Interviewer: The target is an SH3 domain-containing protein from Streptomycetaceae, with this sequence: MNNLLRRAAMTAVAAAAAVGLAAEPALAATNPTWIGLSTSHGVGVYSNYYASSSKIAPDLFPANGASVEADCWVAGGYVGNDGDVWYHVTWIYLGTPSQTGFPQPANGWVFGPYVDGAAAFHNGTLPNCNA

The starting minibinder is: QEKPVNKKELIELLKEIDKKYSGELTKLEILLVLEGLFEPWKEGGYTRSELIEMAEKAVELIKKFGPKFKFDFLSDEDEKELEKRVKKNIPELF

In silico complex, binder last:
């Protein structure tokens, strides 16, 4: 499972192919960027932007120094009263309480409010995936 | 064209990474990257280009979160153990 998902993520880091839009948007005030976990929440990594989606990787924990590399956001499923902002992630770092953690490719979704309070959405670091 | 790397090819790749990041990272930080690559290599299935990209991502993490974050929270004893493991696995770097 993990190796297959890792390889799929590396080959299918997937930009939404906004093929009909010829413009090269300046949405990359930042392109993919690493975002550290700055809340107290564990963060699921999901196959889609709904909490009901399958998890595709182990949960990420702030205490382990976990982080994600995200490239865009969408409005997806609501999680409780914390909103609907999801980040598309292309890489994850699980962190390490020992010396074994290493960044791995992903192609999945994390709930932005649990990552950084959705700061990367609010401050414009991430473009909308559908722009 | 790209196939999974064998151990001999891995060692050559590790030497290239060491050379590439010499002067950008400390020796310990480079050793973390090099030792860390054994896990994905051991799991198998990754090509040379994929392993290079994984190493580049580890370097990005080190540069962004550096010694102040958990990526590099090794104790002094862990640092000595890391050096011993790398010397055992890749004596050619020393």

Designer: Nothing here has been made or measured; all structures and binding effects are predictions.

Interviewer: What happens with Phe71 to Asp and Asp78 to Glu in the binder's loop?

Designer: The variant ranks far lower and docks differently. Neither position holds a steady target contact before or after, though trading an aromatic ring for a charge may unsettle the loop.

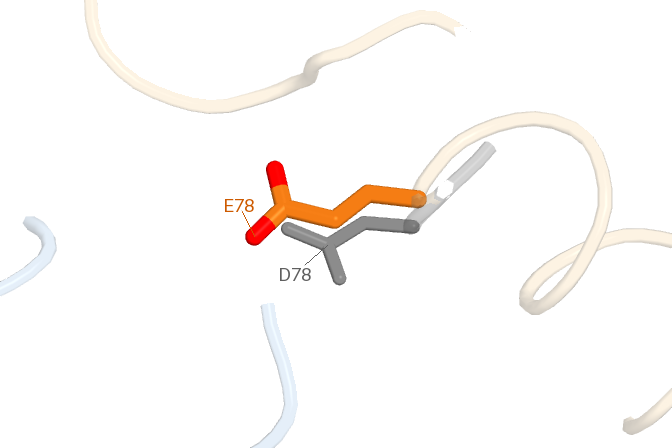
Asp78 to Glu, with no target residue nearby; close-ups show old side chains in gray, new ones in orange and target residues in blue. Throughout, dashed lines are the polar contacts of just the one model drawn; the text counts only contacts that most of the models share.

Interviewer: And Val33 to Met with Leu37 to Arg, in helix 2?

Designer: A large predicted loss, with no reliable docking. Leu37 rests against the target's Phe102, which Val33 grazes, and a charge probably suits that nonpolar spot poorly.

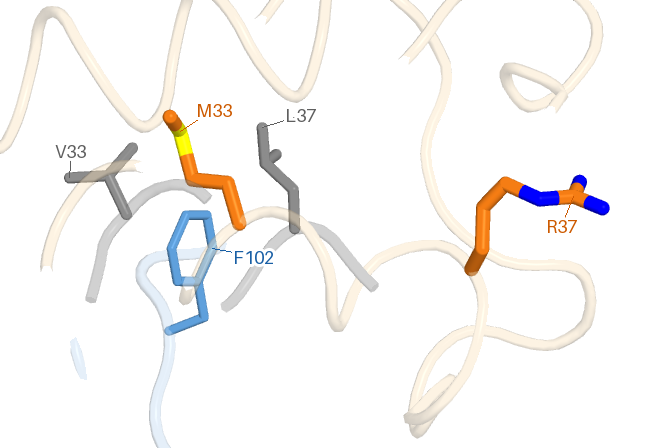
Val33 to Met and Leu37 to Arg, with target Phe102.

Interviewer: What about Phe73 to Tyr and Leu74 to Val, in the loop?

Designer: The ranking is essentially unchanged, so the starting sequence remains the working design. Position 73 leaves the target's Pro97, suggesting that contact is dispensable, and position 74 makes no steady contact either way.

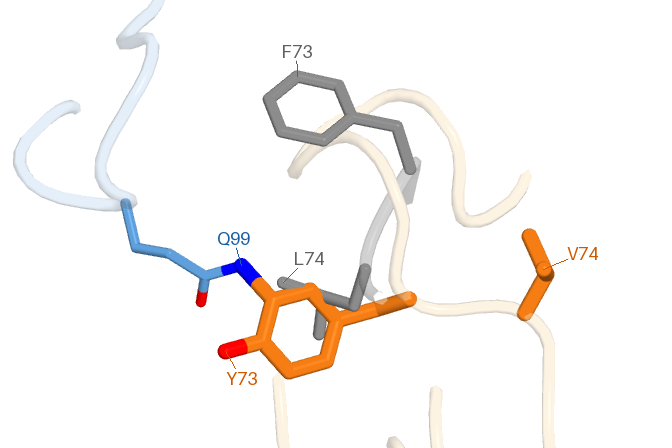
Phe73 to Tyr and Leu74 to Val, with target Gln99.

Interviewer: Glu43 to Tyr in helix 2, with Phe71 to Leu?

Designer: That is expected to reduce affinity sharply, and the placement becomes uncertain. Tyrosine cannot reproduce Glu43's salt bridge to the target's Arg6, but losing the Phe71 ring could also be responsible.

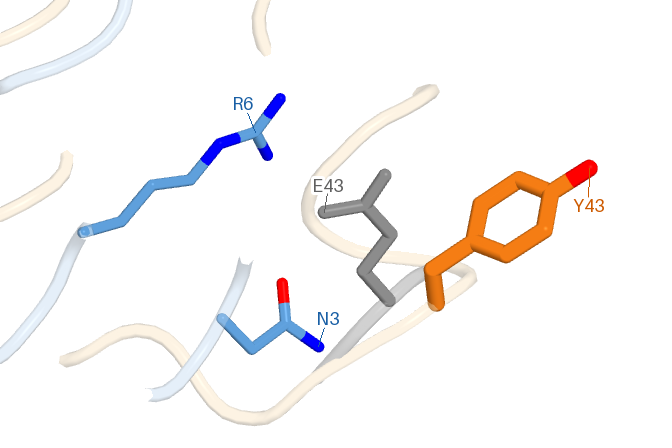
Glu43 to Tyr, with target Asn3 and Arg6.

Interviewer: How about Asn6 to Thr in the opening loop, Phe38 to Tyr in helix 2 and Glu56 to Lys in helix 3?

Designer: It ranks lower. None of these positions steadily touches the target, so any effect seems indirect. Elsewhere, Glu43 loses its salt bridge and Asp72 meets the target's Thr96.

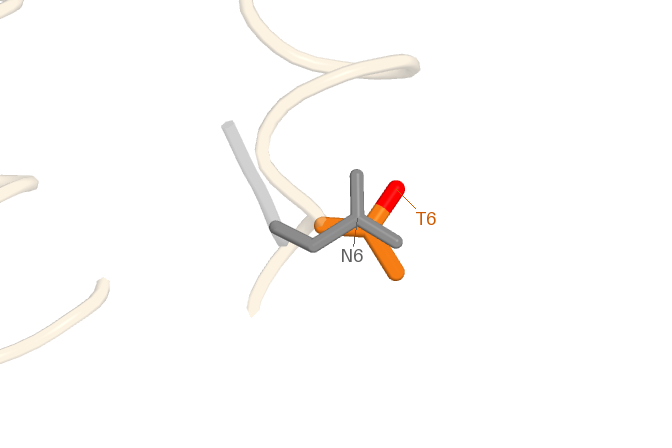
Asn6 to Thr, with no target residue nearby.

Interviewer: Pro40 to Val in helix 2, and Glu50 to Ile in helix 3?

Designer: A predicted gain, and this becomes the working design. Pro40 only brushed the target's Phe102, whereas valine packs against it and may suit the helix better. The binder shifts, giving up the salt bridges from Glu50 to target Arg7 and from Glu43 to target Arg6, so neither appears essential.

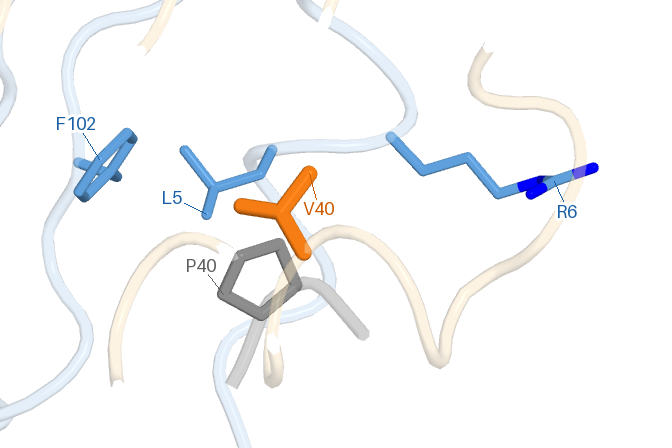
Pro40 to Val, with target Leu5, Arg6 and Phe102.

Interviewer: What do Phe38 to Tyr and the loop mutations Phe69 to Ile and Leu74 to Lys do?

Designer: They are expected to enhance affinity, and all carry forward. Phe69 had no steady partner, but in the shifted pose Ile69 lies against the target's Tyr93, as does the binder's Phe71. That nonpolar packing is a plausible cause, though Tyr38 and Lys74 could contribute from outside the interface.

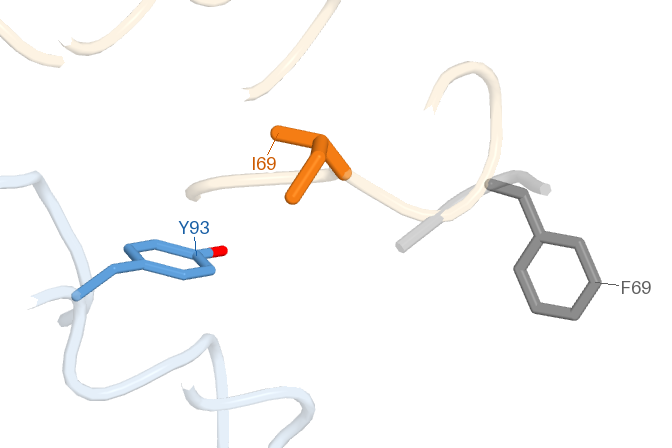
Phe69 to Ile, with target Tyr93.

Interviewer: Val40 to Ile, with Ala58 to Tyr and Phe65 to His in helix 3?

Designer: This ranks much lower. Ile40 and Tyr58 keep their predecessors' partners, but His65 swaps packing on the target's Trp34, Gly36 and Ser67 for a hydrogen bond to Ser67. Phe71 also leaves target Tyr93 and Phe102, perhaps because the bulkier Tyr58 pushes the binder aside.

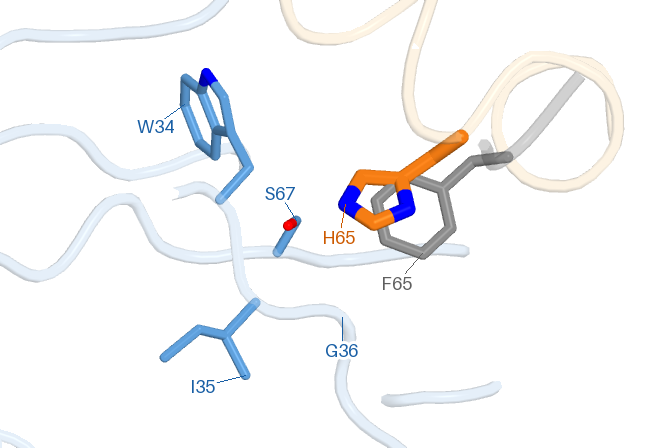
Phe65 to His, with target Trp34, Ile35, Gly36 and Ser67.

Interviewer: Asn6 to Thr again, now with Leu82 to Phe in helix 4?

Designer: The pair is expected to help, and both join the working design. Neither position steadily contacts the target, so the interface offers no explanation.

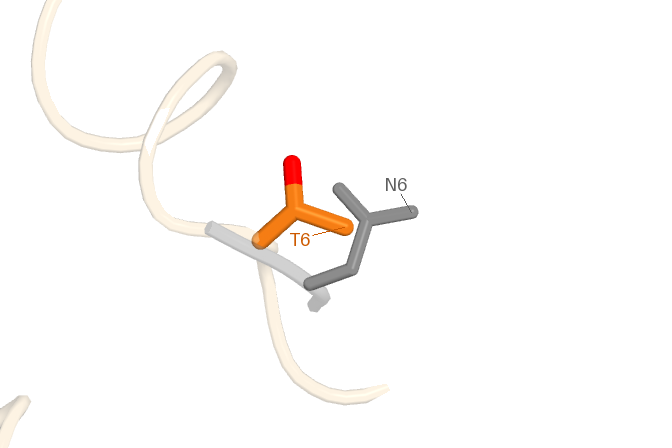
Asn6 to Thr, with no target residue in range.

Interviewer: Leu61 to Val in helix 3, with Lys70 to Leu and Phe71 to Tyr?

Designer: A predicted loss. Leu61 spans the target's Trp34, Tyr93 and Pro103, while the shorter valine reaches only Trp34. Phe71 by now sits against target Tyr93, Phe102 and Pro103, and tyrosine loses that hold, possibly because its hydroxyl fits poorly. Leu70's new packing on Tyr93 apparently cannot compensate.

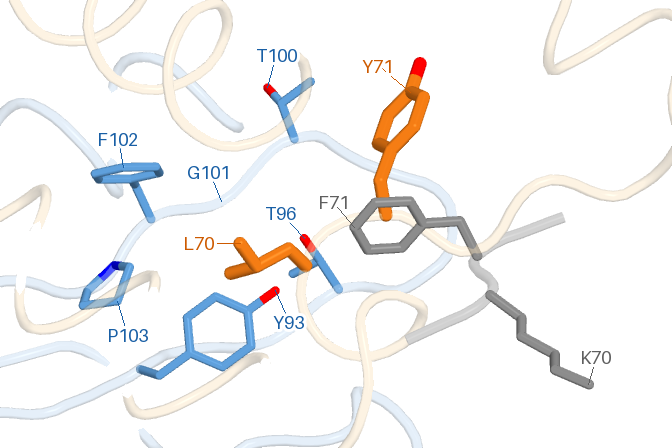
Phe71 to Tyr and Lys70 to Leu, with target Tyr93, Thr96, Phe102 and Pro103.

Interviewer: Val33 to Ala, plus Glu56 to Arg and Glu60 to Leu in helix 3?

Designer: That is expected to hurt considerably. Leucine cannot make Glu60's hydrogen bond to the target's Trp34, and Lys57 slips off that ring too. Ala33 still only grazes target Phe102, and Arg56 has no steady partner, so a loosened grip on Trp34 is the likeliest reading.

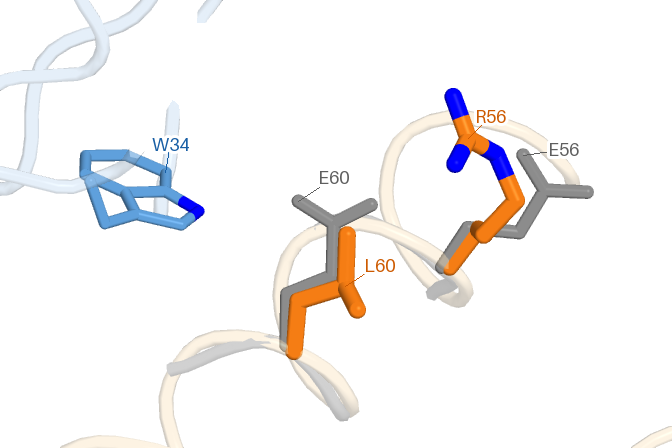
Glu60 to Leu and Glu56 to Arg, with target Trp34.

Interviewer: Glu60 to Gln, Leu61 to Pro and, in the loop, Asp72 to Gly?

Designer: The variant ranks far lower. Gln60 keeps the hydrogen bond, but Pro61 loses the target's Tyr93 and Pro103, and Gly72 gives up target Gln99. Proline probably distorts helix 3, which would explain Glu53 and Met54 leaving the target's Trp91.

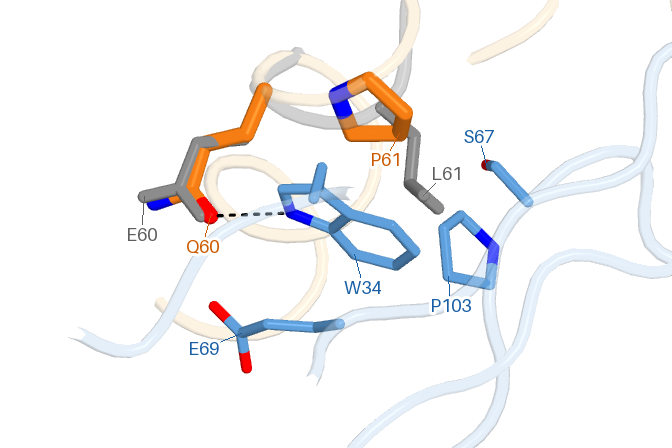
Leu61 to Pro and Glu60 to Gln, with target Trp34, Ser67, Glu69 and Pro103.

Interviewer: Tyr46 to Ser, in the loop before helix 3, with Leu61 to Ile?

Designer: This is expected to reduce affinity. The pose shifts, yet Ile61 keeps leucine's partners and position 46 has no steady contact either way. The contacts leave the loss unexplained.

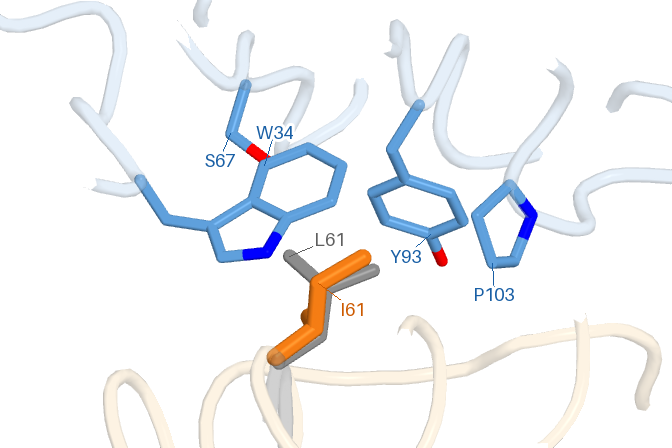
Leu61 to Ile, with target Trp34, Ser67, Tyr93 and Pro103.

Interviewer: And Tyr46 to Thr with Leu61 to Trp?

Designer: A large predicted loss. Thr46 stays off the target, while Trp61 gains a hydrogen bond to target Ser67 but loses Pro103. Its bulk may displace its neighbours, since Lys57 leaves the target's Trp34 and Pro103, and Glu60 loses its hydrogen bond.

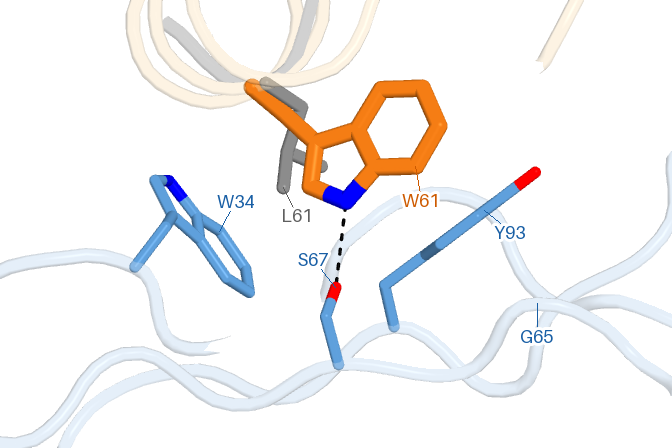
Leu61 to Trp, with target Trp34, Gly65, Ser67 and Tyr93.

Interviewer: Lys57 to Glu in helix 3, with Phe71 to Ile?

Designer: It ranks much lower, without a dependable pose. Lys57 lies along the target's Trp34, Trp91 and Pro103 and forms a salt bridge with its Glu69, which glutamate would likely repel. The Phe71 ring goes too, so the blame cannot be divided.

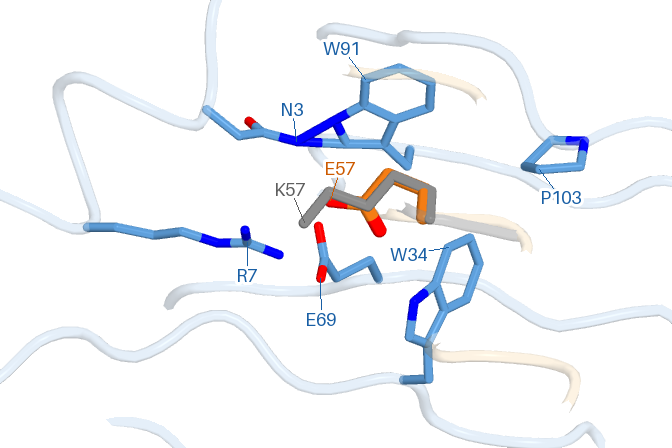
Lys57 to Glu, with target Trp34, Glu69, Trp91 and Pro103.

Interviewer: Gly36 to Arg in helix 2, with Glu60 to Lys and Leu61 to Arg?

Designer: They are expected to hurt badly, and no convincing complex emerges. Lysine might seem a good partner for the target's nearby Glu69, but Arg61 would put a charge among nonpolar rings. Arg36 may also crowd target Phe102, which glycine only skimmed.

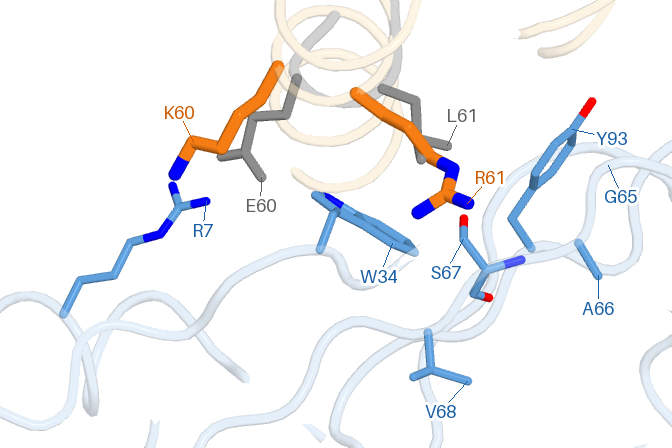
Leu61 to Arg and Glu60 to Lys, with target residues including Trp34, Ser67 and Tyr93.

Interviewer: Met54 to Glu in helix 3, with Phe71 to Met and Asp72 to Glu?

Designer: Affinity is predicted to fall steeply, with the docking unresolved. Met54 lies against the target's Trp91 and Phe102, probably a poor home for a carboxylate. The Phe71 ring and Asp72, which touched target Gln99, are replaced as well.

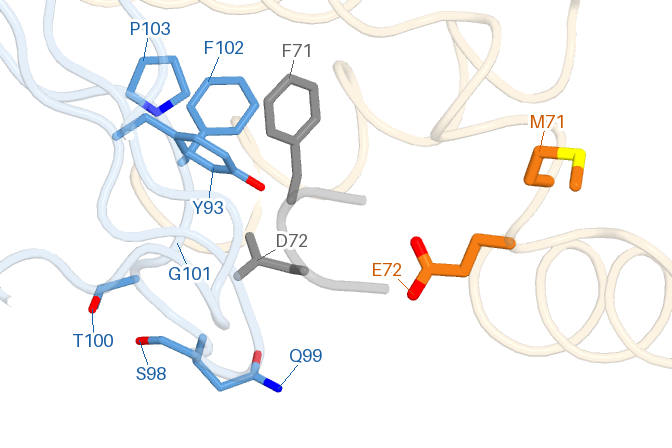
Phe71 to Met and Asp72 to Glu, with target Tyr93, Gln99, Phe102 and Pro103.

Interviewer: Glu53 to Tyr in helix 3, with Phe65 to Thr and Lys70 to Tyr?

Designer: This ranks far lower and finds no trustworthy pose. Glu53 rested on the target's Trp91, while Lys70 hardly touched the target. Threonine is probably too small to replace Phe65 against target Trp34, although no mutation is isolated here.

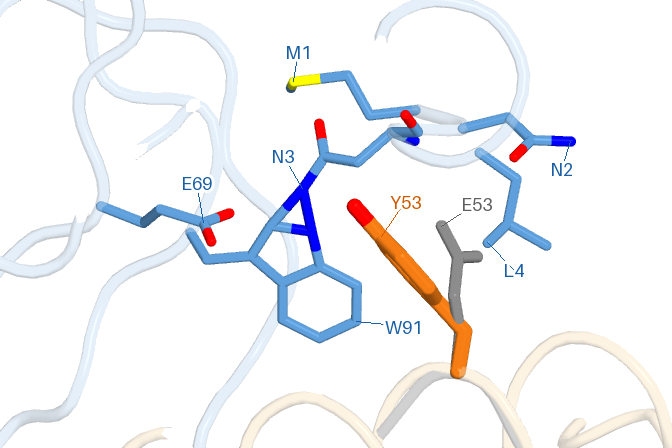
Glu53 to Tyr, with target residues including Glu69 and Trp91.

Interviewer: Which design comes out best?

Designer: The one carrying Asn6 to Thr, Phe38 to Tyr, Pro40 to Val, Glu50 to Ile, Phe69 to Ile, Leu74 to Lys and Leu82 to Phe. It ranks far above the start, with a confidently predicted interface: QEKPVTKKELIELLKEIDKKYSGELTKLEILLVLEGLYEVWKEGGYTRSILIEMAEKAVELIKKFGPKIKFDFKSDEDEKEFEKRVKKNIPELF

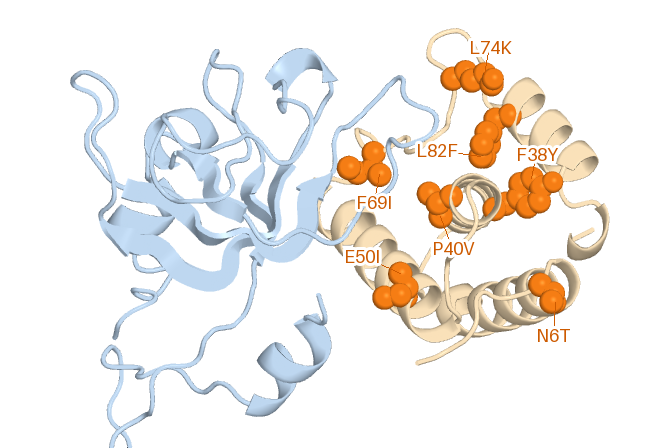
The final complex, with the target pale blue, the binder pale orange and side chains that differ from the start as orange spheres.

Interviewer: So what does this target want from a binder?

Designer: The predictions favor close nonpolar packing on the target's Trp34, Trp91, Tyr93, Phe102 and Pro103. Binder helix 3 supplies much of it through Met54, a small Ala58, a medium-sized Leu61 and an aromatic Phe65. Leu37 and Val40 cover target Phe102, while Ile69 and Phe71 lie against target Tyr93.

The favored polar contacts are binder Lys57 with target Glu69, a hydrogen-bonding side chain at binder position 60 facing target Trp34, and binder Lys64 with target Thr33 and the Trp34 backbone. Salt bridges to the target's Arg6 and Arg7 appear dispensable.

The predictions argue against charges at binder positions 37, 54 and 61, an acid at 57, proline in helix 3, and replacing Leu61, Phe65 or Phe71. Because the mutations always come in groups, each single-position preference remains an inference.